The target is a PAS domain-containing protein from Desulfovibrionaceae.

Target sequence: MEQTLVTPQILDAFHLMWDLHPGPVMLVRANREIVAVNTTGKELGIPAGAKCFSLAGRESVCKHCQANAALSEGKARRAGSYAESLGGFVDGYWTPLAGVPGLYLHYGNNISEYVRPELLVPTAD

Starting nanobody sequence: EVQLVESGGGLVQPGGSLTLSCAASGSITRIYIMAWYRQAPGKKRELVAGILGGGGATYMDSVKGRFTISRDNAKNSVYLQMNSLRAEDTAVYYCAATEFRGGAYFLLKKYWGQGTLVTVSS

A model of the two together, with the target as the first chain:
Amino acid sequence: MEQTLVTPQILDAFHLMWDLHPGPVMLVRANREIVAVNTTGKELGIPAGAKCFSLAGRESVCKHCQANAALSEGKARRAGSYAESLGGFVDGYWTPLAGVPGLYLHYGNNISEYVRPELLVPTAD
Amino acid sequence: EVQLVESGGGLVQPGGSLTLSCAASGSITRIYIMAWYRQAPGKKRELVAGILGGGGATYMDSVKGRFTISRDNAKNSVYLQMNSLRAEDTAVYYCAATEFRGGAYFLLKKYWGQGTLVTVSS
């Protein structure tokens, strides 16, 4: 089993494309090690070298993680999640790097302002 | 909701040390990223150090080797040990908690303390 080498070229491309993105973006190995974090993620205190599931306080892969499916299929996986306690909705992605096995982008877009409440919770009106 | 109270700021000579403390009250889970930010007069607020519930920490370059962030989850507290202080470290220091819900979903809710002033005399 061969670990993907993360070259300086891959890191440069990641930062070129994602450092101005307003949300946190991570470059992640199949073993869930965070290899790189964009500027926004660094400003939030996300440490490179940590496992992605540790951000959620876990010691193992999250139950609903789509990374393995994304990597094996060579296609992005997408999942929306509504967190009622926070009143927010995130459109999350696991996006493999083309031609770079074992490496994927993980990010989500907070789209709460675009999601109407009546579409998420039944209303009596 | 989480309330954050900082303490430990004050006046210190260059080369001195201070320990900042931040106590969280109210409801908090171990999924919070705890962090210290600072804002010097006329400058943008910037991250100084951050720490996960599991102990992973990050530091801005200018404080590496001088500052140490630590976290006591049992006390819902975070600390910033500041050593070898310099005039450029003068700022209001803010404790922040960011709920990084679900890891993979990046739903963020931030809570801020009121700040504690650190002055390094010139």

Every structure and binding effect described here is computed rather than measured.

F to I at position 106 of the binder seems, in prediction, to diminish affinity. This CDR3 phenylalanine lies against target P24, H106, Y107 and G108, and the mutant cannot be placed reliably. A branched side chain may fit poorly where a flat ring sat. The starting design remains the running best.

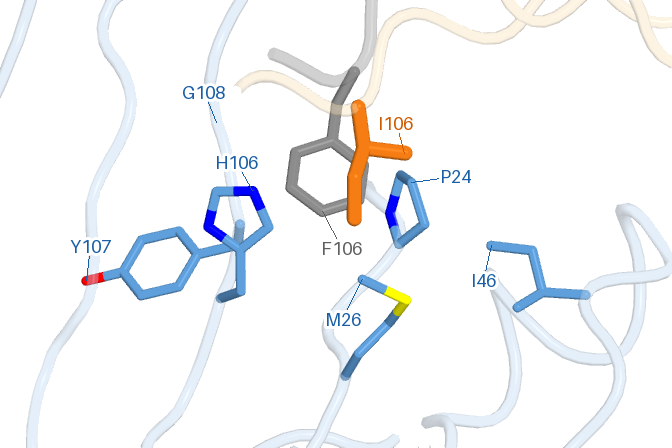
F to I at position 106, with the old side chain gray, the new one orange, and target residues including P24, H106 and Y107 blue. These views use one predicted model apiece and draw its polar contacts as dashes; the text goes by what most predictions agree on, which may be fewer bonds.

With L to M at position 107, predicted binding goes down. The CDR3 leucine rests on target A83, L86, G88 and V90, while methionine yields no dependable arrangement. This nonpolar patch may prefer a compact side chain to a longer, flexible one.

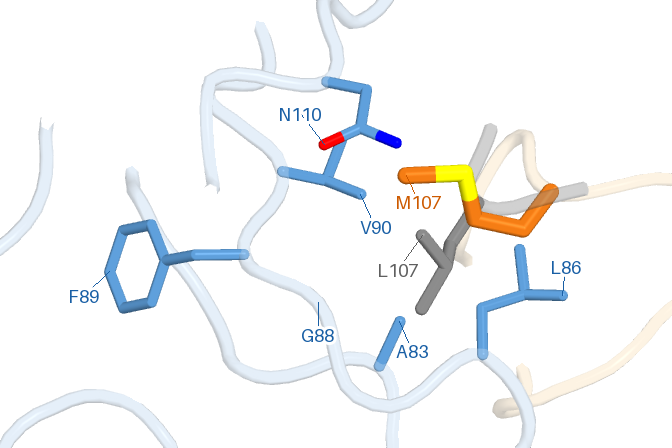
L to M at position 107, beside target A83, L86, G88 and V90.

The mutant with K to I at position 109 is expected to be less able to bind. The CDR3 lysine leans on target L86, presumably through its hydrocarbon stem. Isoleucine's placement is uncertain, but added hydrophobicity alone appears not to help.

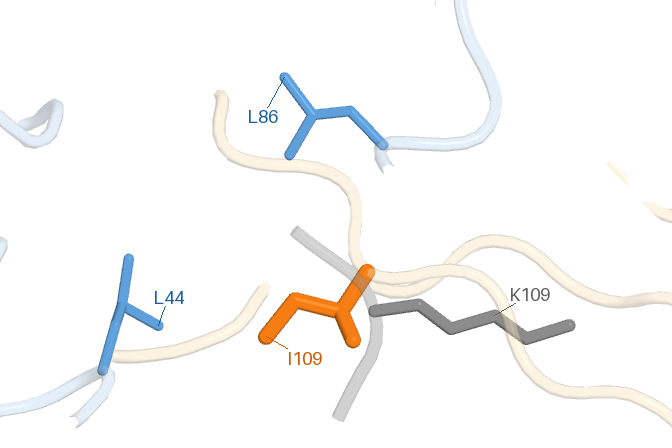
K to I at position 109, near target L44 and L86.

F to D at position 106 appears to lower modelled affinity. The ring that met target P24 and H106 through G108 is gone, and no trustworthy complex emerges. Burying a carboxylate there would probably carry a cost in lost hydration.

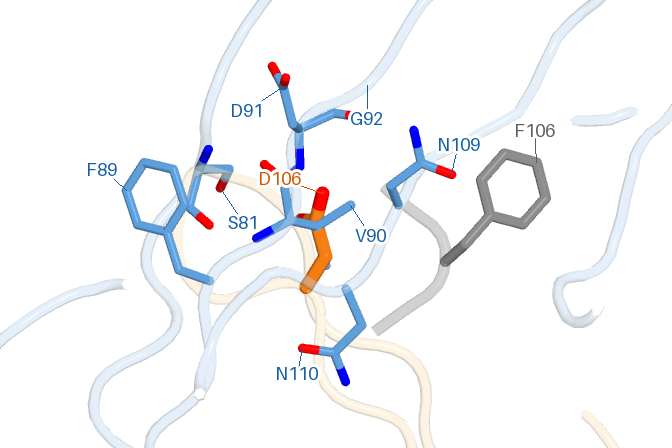
F to D at position 106, overlaid on the earlier pose with target V90, G92 and N110.

When G to D at position 102 joins A to F at position 104, computed binding falls. In the running best, G102 of CDR3 grazes target A56, and the backbone of binder A104 hydrogen-bonds to target H106. The mutant's geometry is unresolved, and either the charge or the bulk could disturb the loop.

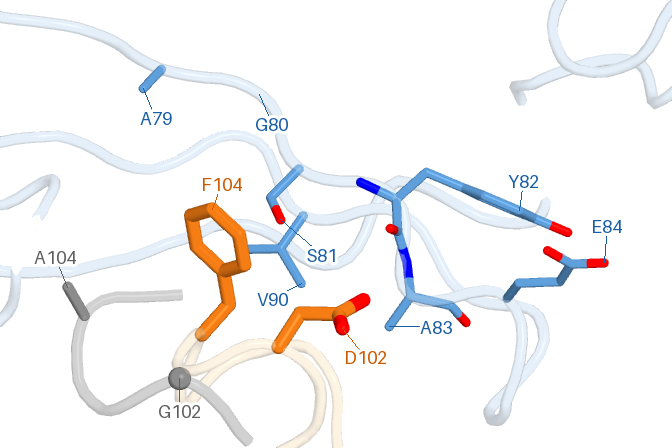
G to D at position 102 and A to F at position 104, overlaid on the earlier pose with target S81, Y82 and A83.

K to P at position 110 is predicted to leave the nanobody less able to bind. This CDR3 lysine only brushes target L44, so lost contact explains little. Proline, whose placement is unclear, restricts the backbone and may distort the base of the loop.

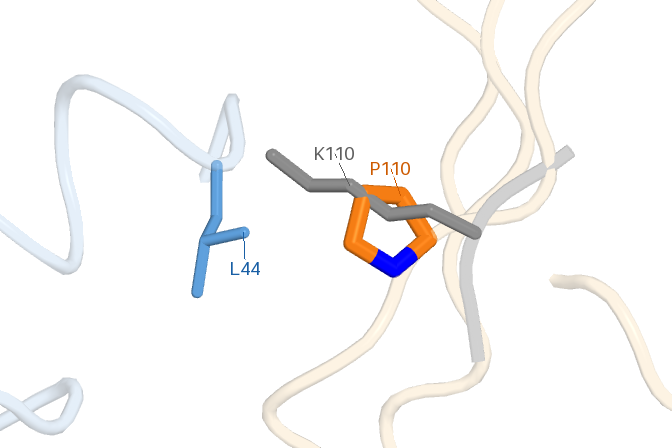
K to P at position 110, near target L44.

E to I at position 99 seems to reduce computed affinity. The CDR3 glutamate sits against target L86, and the mutant has no well-defined binding mode. Despite that nonpolar neighbor, the site may suit a flexible chain with a polar tip better than one branched near the backbone.

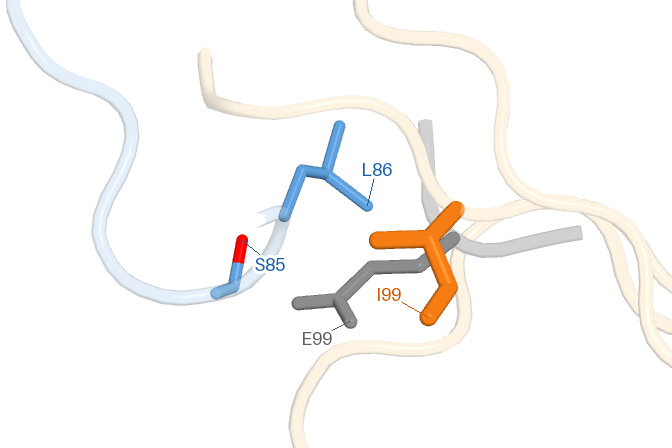
E to I at position 99, beside target S85 and L86.

With Y to F at position 105, binding is expected to drop. The CDR3 tyrosine makes only glancing contact with target H106, and the mutant cannot be positioned with confidence. These contacts do not explain why the hydroxyl should matter. No substitution so far is retained.

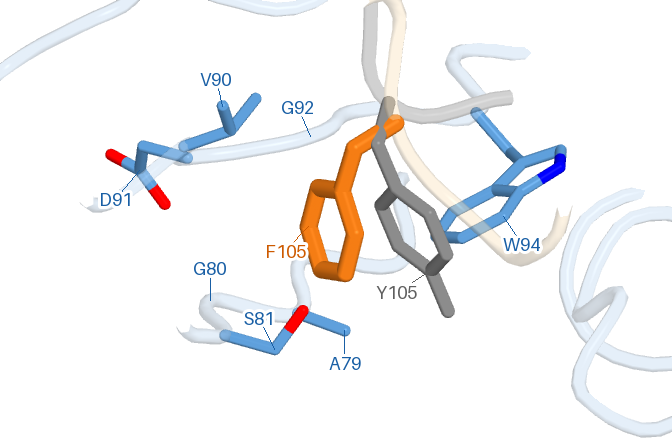
Y to F at position 105, with target S81, V90 and W94.

The mutant with E to K at position 99 is predicted to be better able to bind. Lysine rests on target L86 just as glutamate did, so the contacts do not account for the gain. The reversed charge or longer stem may be responsible. This mutant becomes the running best.

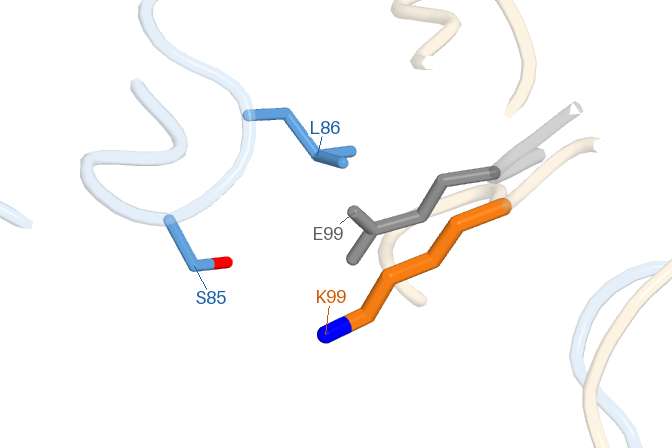
E to K at position 99, beside target S85 and L86.

G to L at position 50 together with L to Y at position 52 seems to cut predicted affinity sharply. In CDR2, G50 skims target G45, while L52 nestles against target P47, S54 and L55. The mutant finds no convincing fit. Crowding is plausible, though either enlargement could cause it.

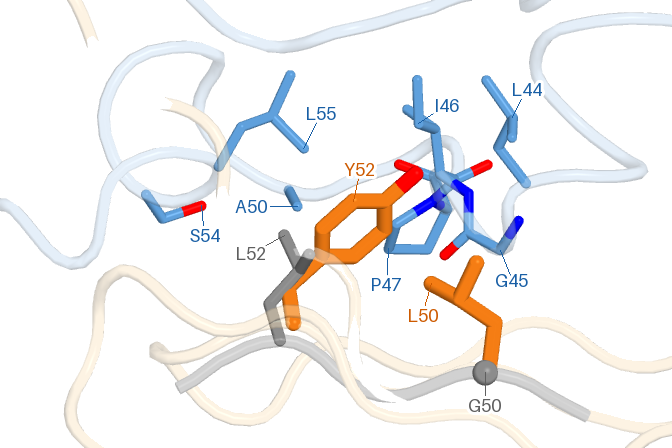
G to L at position 50 and L to Y at position 52, overlaid on the earlier pose with target G45, P47 and L55.

With L to T at position 52 and T to A at position 58, modelled binding falls steeply. Both original CDR2 residues touch target P47, and binder T58 also covers target G45. The new contacts are uncertain, but the shorter side chains may together leave this surface poorly covered.

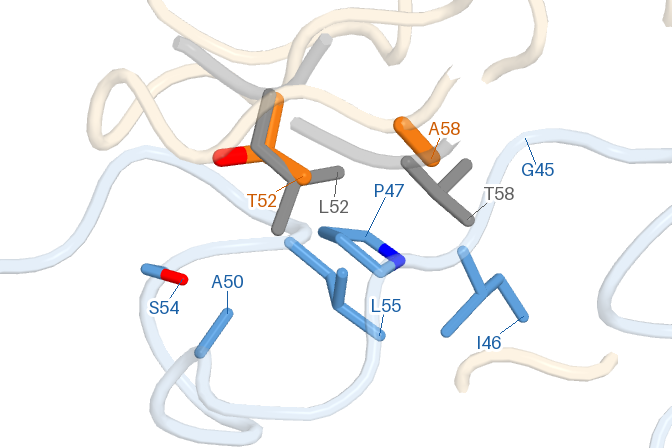
L to T at position 52 and T to A at position 58, near target G45, P47 and L55.

F to G at position 100 is expected to leave the binder far less able to bind. The CDR3 ring meets target I46 and L55, and without it the complex is poorly defined. Glycine probably empties a hydrophobic contact while also loosening the loop.

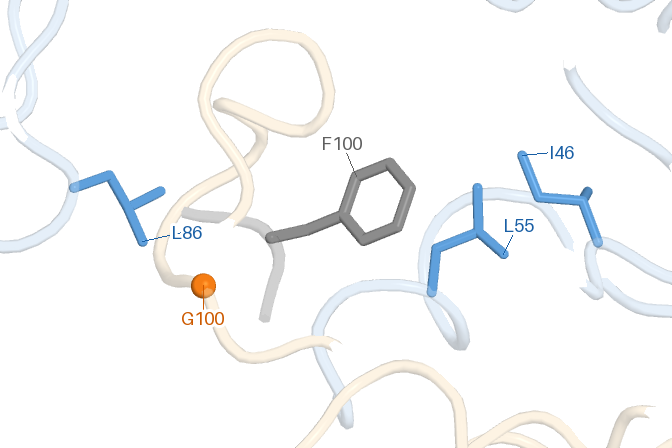
F to G at position 100, overlaid on the earlier pose with target I46, L55 and L86.

L to F at position 52 appears to diminish computed affinity greatly. Leucine's fit against target P47, S54 and L55 gives way to an unreliable model. Because this substitution stands alone and stays hydrophobic, it suggests that shape matters here. The running best still differs from the start only by K99.

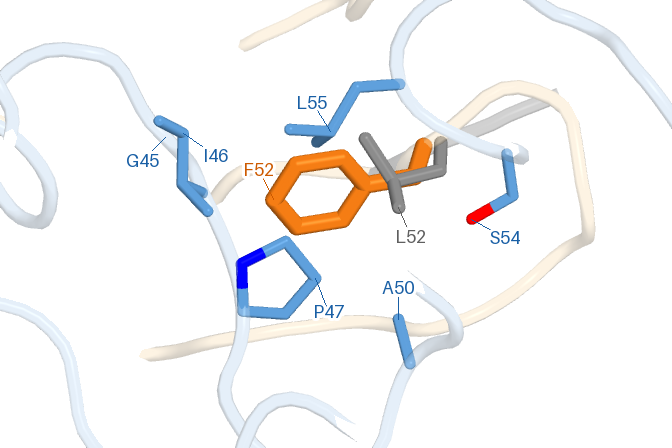
L to F at position 52, overlaid on the earlier pose with target P47, S54 and L55.

When R to G at position 101 accompanies G to D at position 103, predicted binding goes up. The CDR3 arginine touched target A83 and hydrogen-bonded to the backbone of target Y82, whereas glycine merely skirts target A83, S85 and L86. Position 103 trades a faint contact with target S81 for a salt bridge to target R58. That charge pair may outweigh the lost contacts, but neither substitution is tested alone. Both enter the running best.

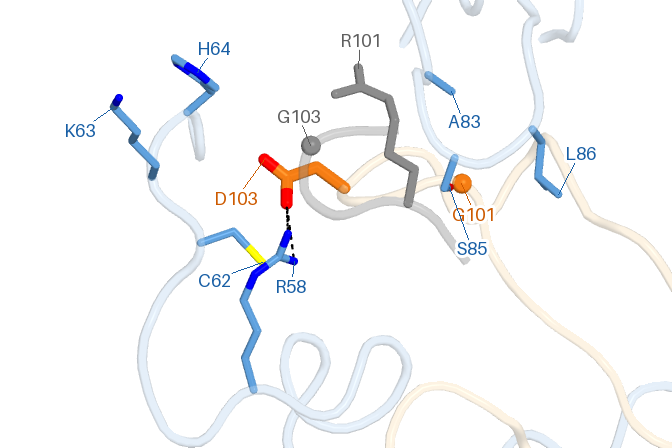
R to G at position 101 and G to D at position 103, with target R58, C62, A83 and S85.

The mutant with G to D at position 101 is expected to bind far more weakly. Aspartate replaces glycine's light touches with packing against target A83 and a hydrogen bond to the backbone of target E84. In CDR1, Y32 gains target L55 and A56, while I31 loses target A56. These contacts do not explain so large a decline, although partial burial of the charge might. Glycine stays.

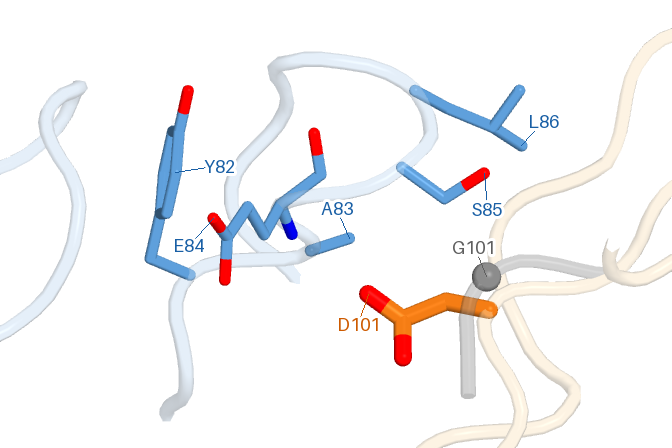
G to D at position 101, beside target A83, E84 and S85.

F to G at position 106 seems to enhance modelled affinity. The ring's contacts with target P24, H106, Y107 and G108 give way to slight ones with target V90, G108, N109 and N110. Elsewhere, binder I33 and F100 gain target L44, and the backbone of binder D103 hydrogen-bonds to target H106. Binder F100 leaves target I46, and binder A104 leaves target V90. Glycine may let CDR3 resettle in a way that isoleucine and aspartate do not, though those were tried in the starting background. The substitution is kept.

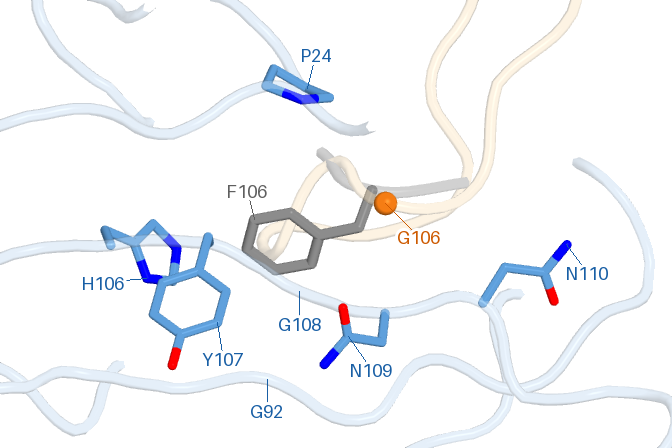
F to G at position 106, with target P24, H106, G108 and N110.

With Y to T at position 32, computed binding rises. The CDR1 tyrosine has no consistent partner, whereas threonine lies against target L55 and hydrogen-bonds to its backbone. A short side chain bearing both a methyl and a hydroxyl plausibly suits this helical residue's nonpolar and polar parts. This substitution is also kept.

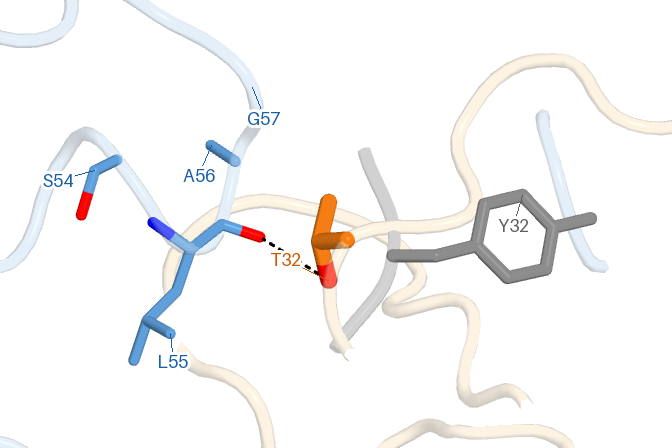
Y to T at position 32, beside target S54, L55 and A56.

The best design overall carries T32, K99, G101, D103 and G106, and is predicted to bind far better than the start.

Final sequence: EVQLVESGGGLVQPGGSLTLSCAASGSITRITIMAWYRQAPGKKRELVAGILGGGGATYMDSVKGRFTISRDNAKNSVYLQMNSLRAEDTAVYYCAATKFGGDAYGLLKKYWGQGTLVTVSS

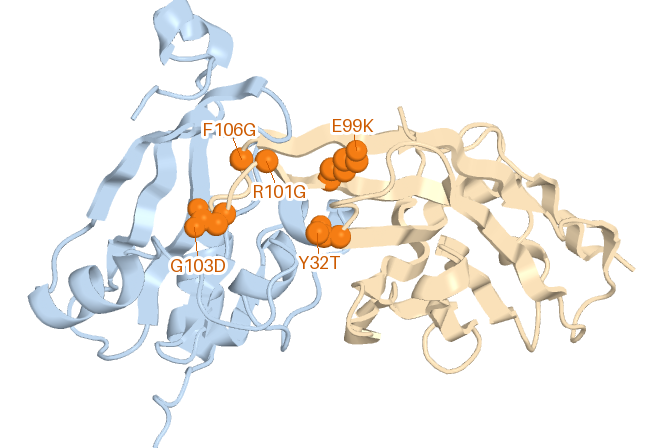
The whole final complex, with the target pale blue, the binder pale orange, and side chains that differ from the start as orange spheres.

In this confidently modelled complex, the binder covers the target stretch from E43 to P47, along with target L55. The predictions favor leucine at binder position 52, a large hydrophobic side chain such as phenylalanine at 100, and a small hydrogen-bonding one at 32. Binder I33, T58, L108 and K110 extend the coverage, as do framework L47 and Y37, the latter hydrogen-bonding to the backbone of target E43. Around target L86, the preferred binder residues are leucine at 107 and lysines at 99 and 109.

Within CDR3, the predictions favor glycine at 101 paired with aspartate at 103 and, in that setting, glycine at 106. Binder D103 ends up against target C62 with its backbone bonded to target H106, and its earlier salt bridge is not among the final contacts. Binder A104 pairs backbone to backbone with target G108. Tyrosine is preferred at 105, where it now meets target M26, L55, A56 and H106 and hydrogen-bonds to the backbone of target C52.

The predictions argue most strongly against an aromatic ring at binder position 52, shortening 52 and 58 together, glycine at 100 and aspartate at 101. They also disfavor isoleucine at 99, 106 or 109, aspartate at 106, methionine at 107 and proline at 110.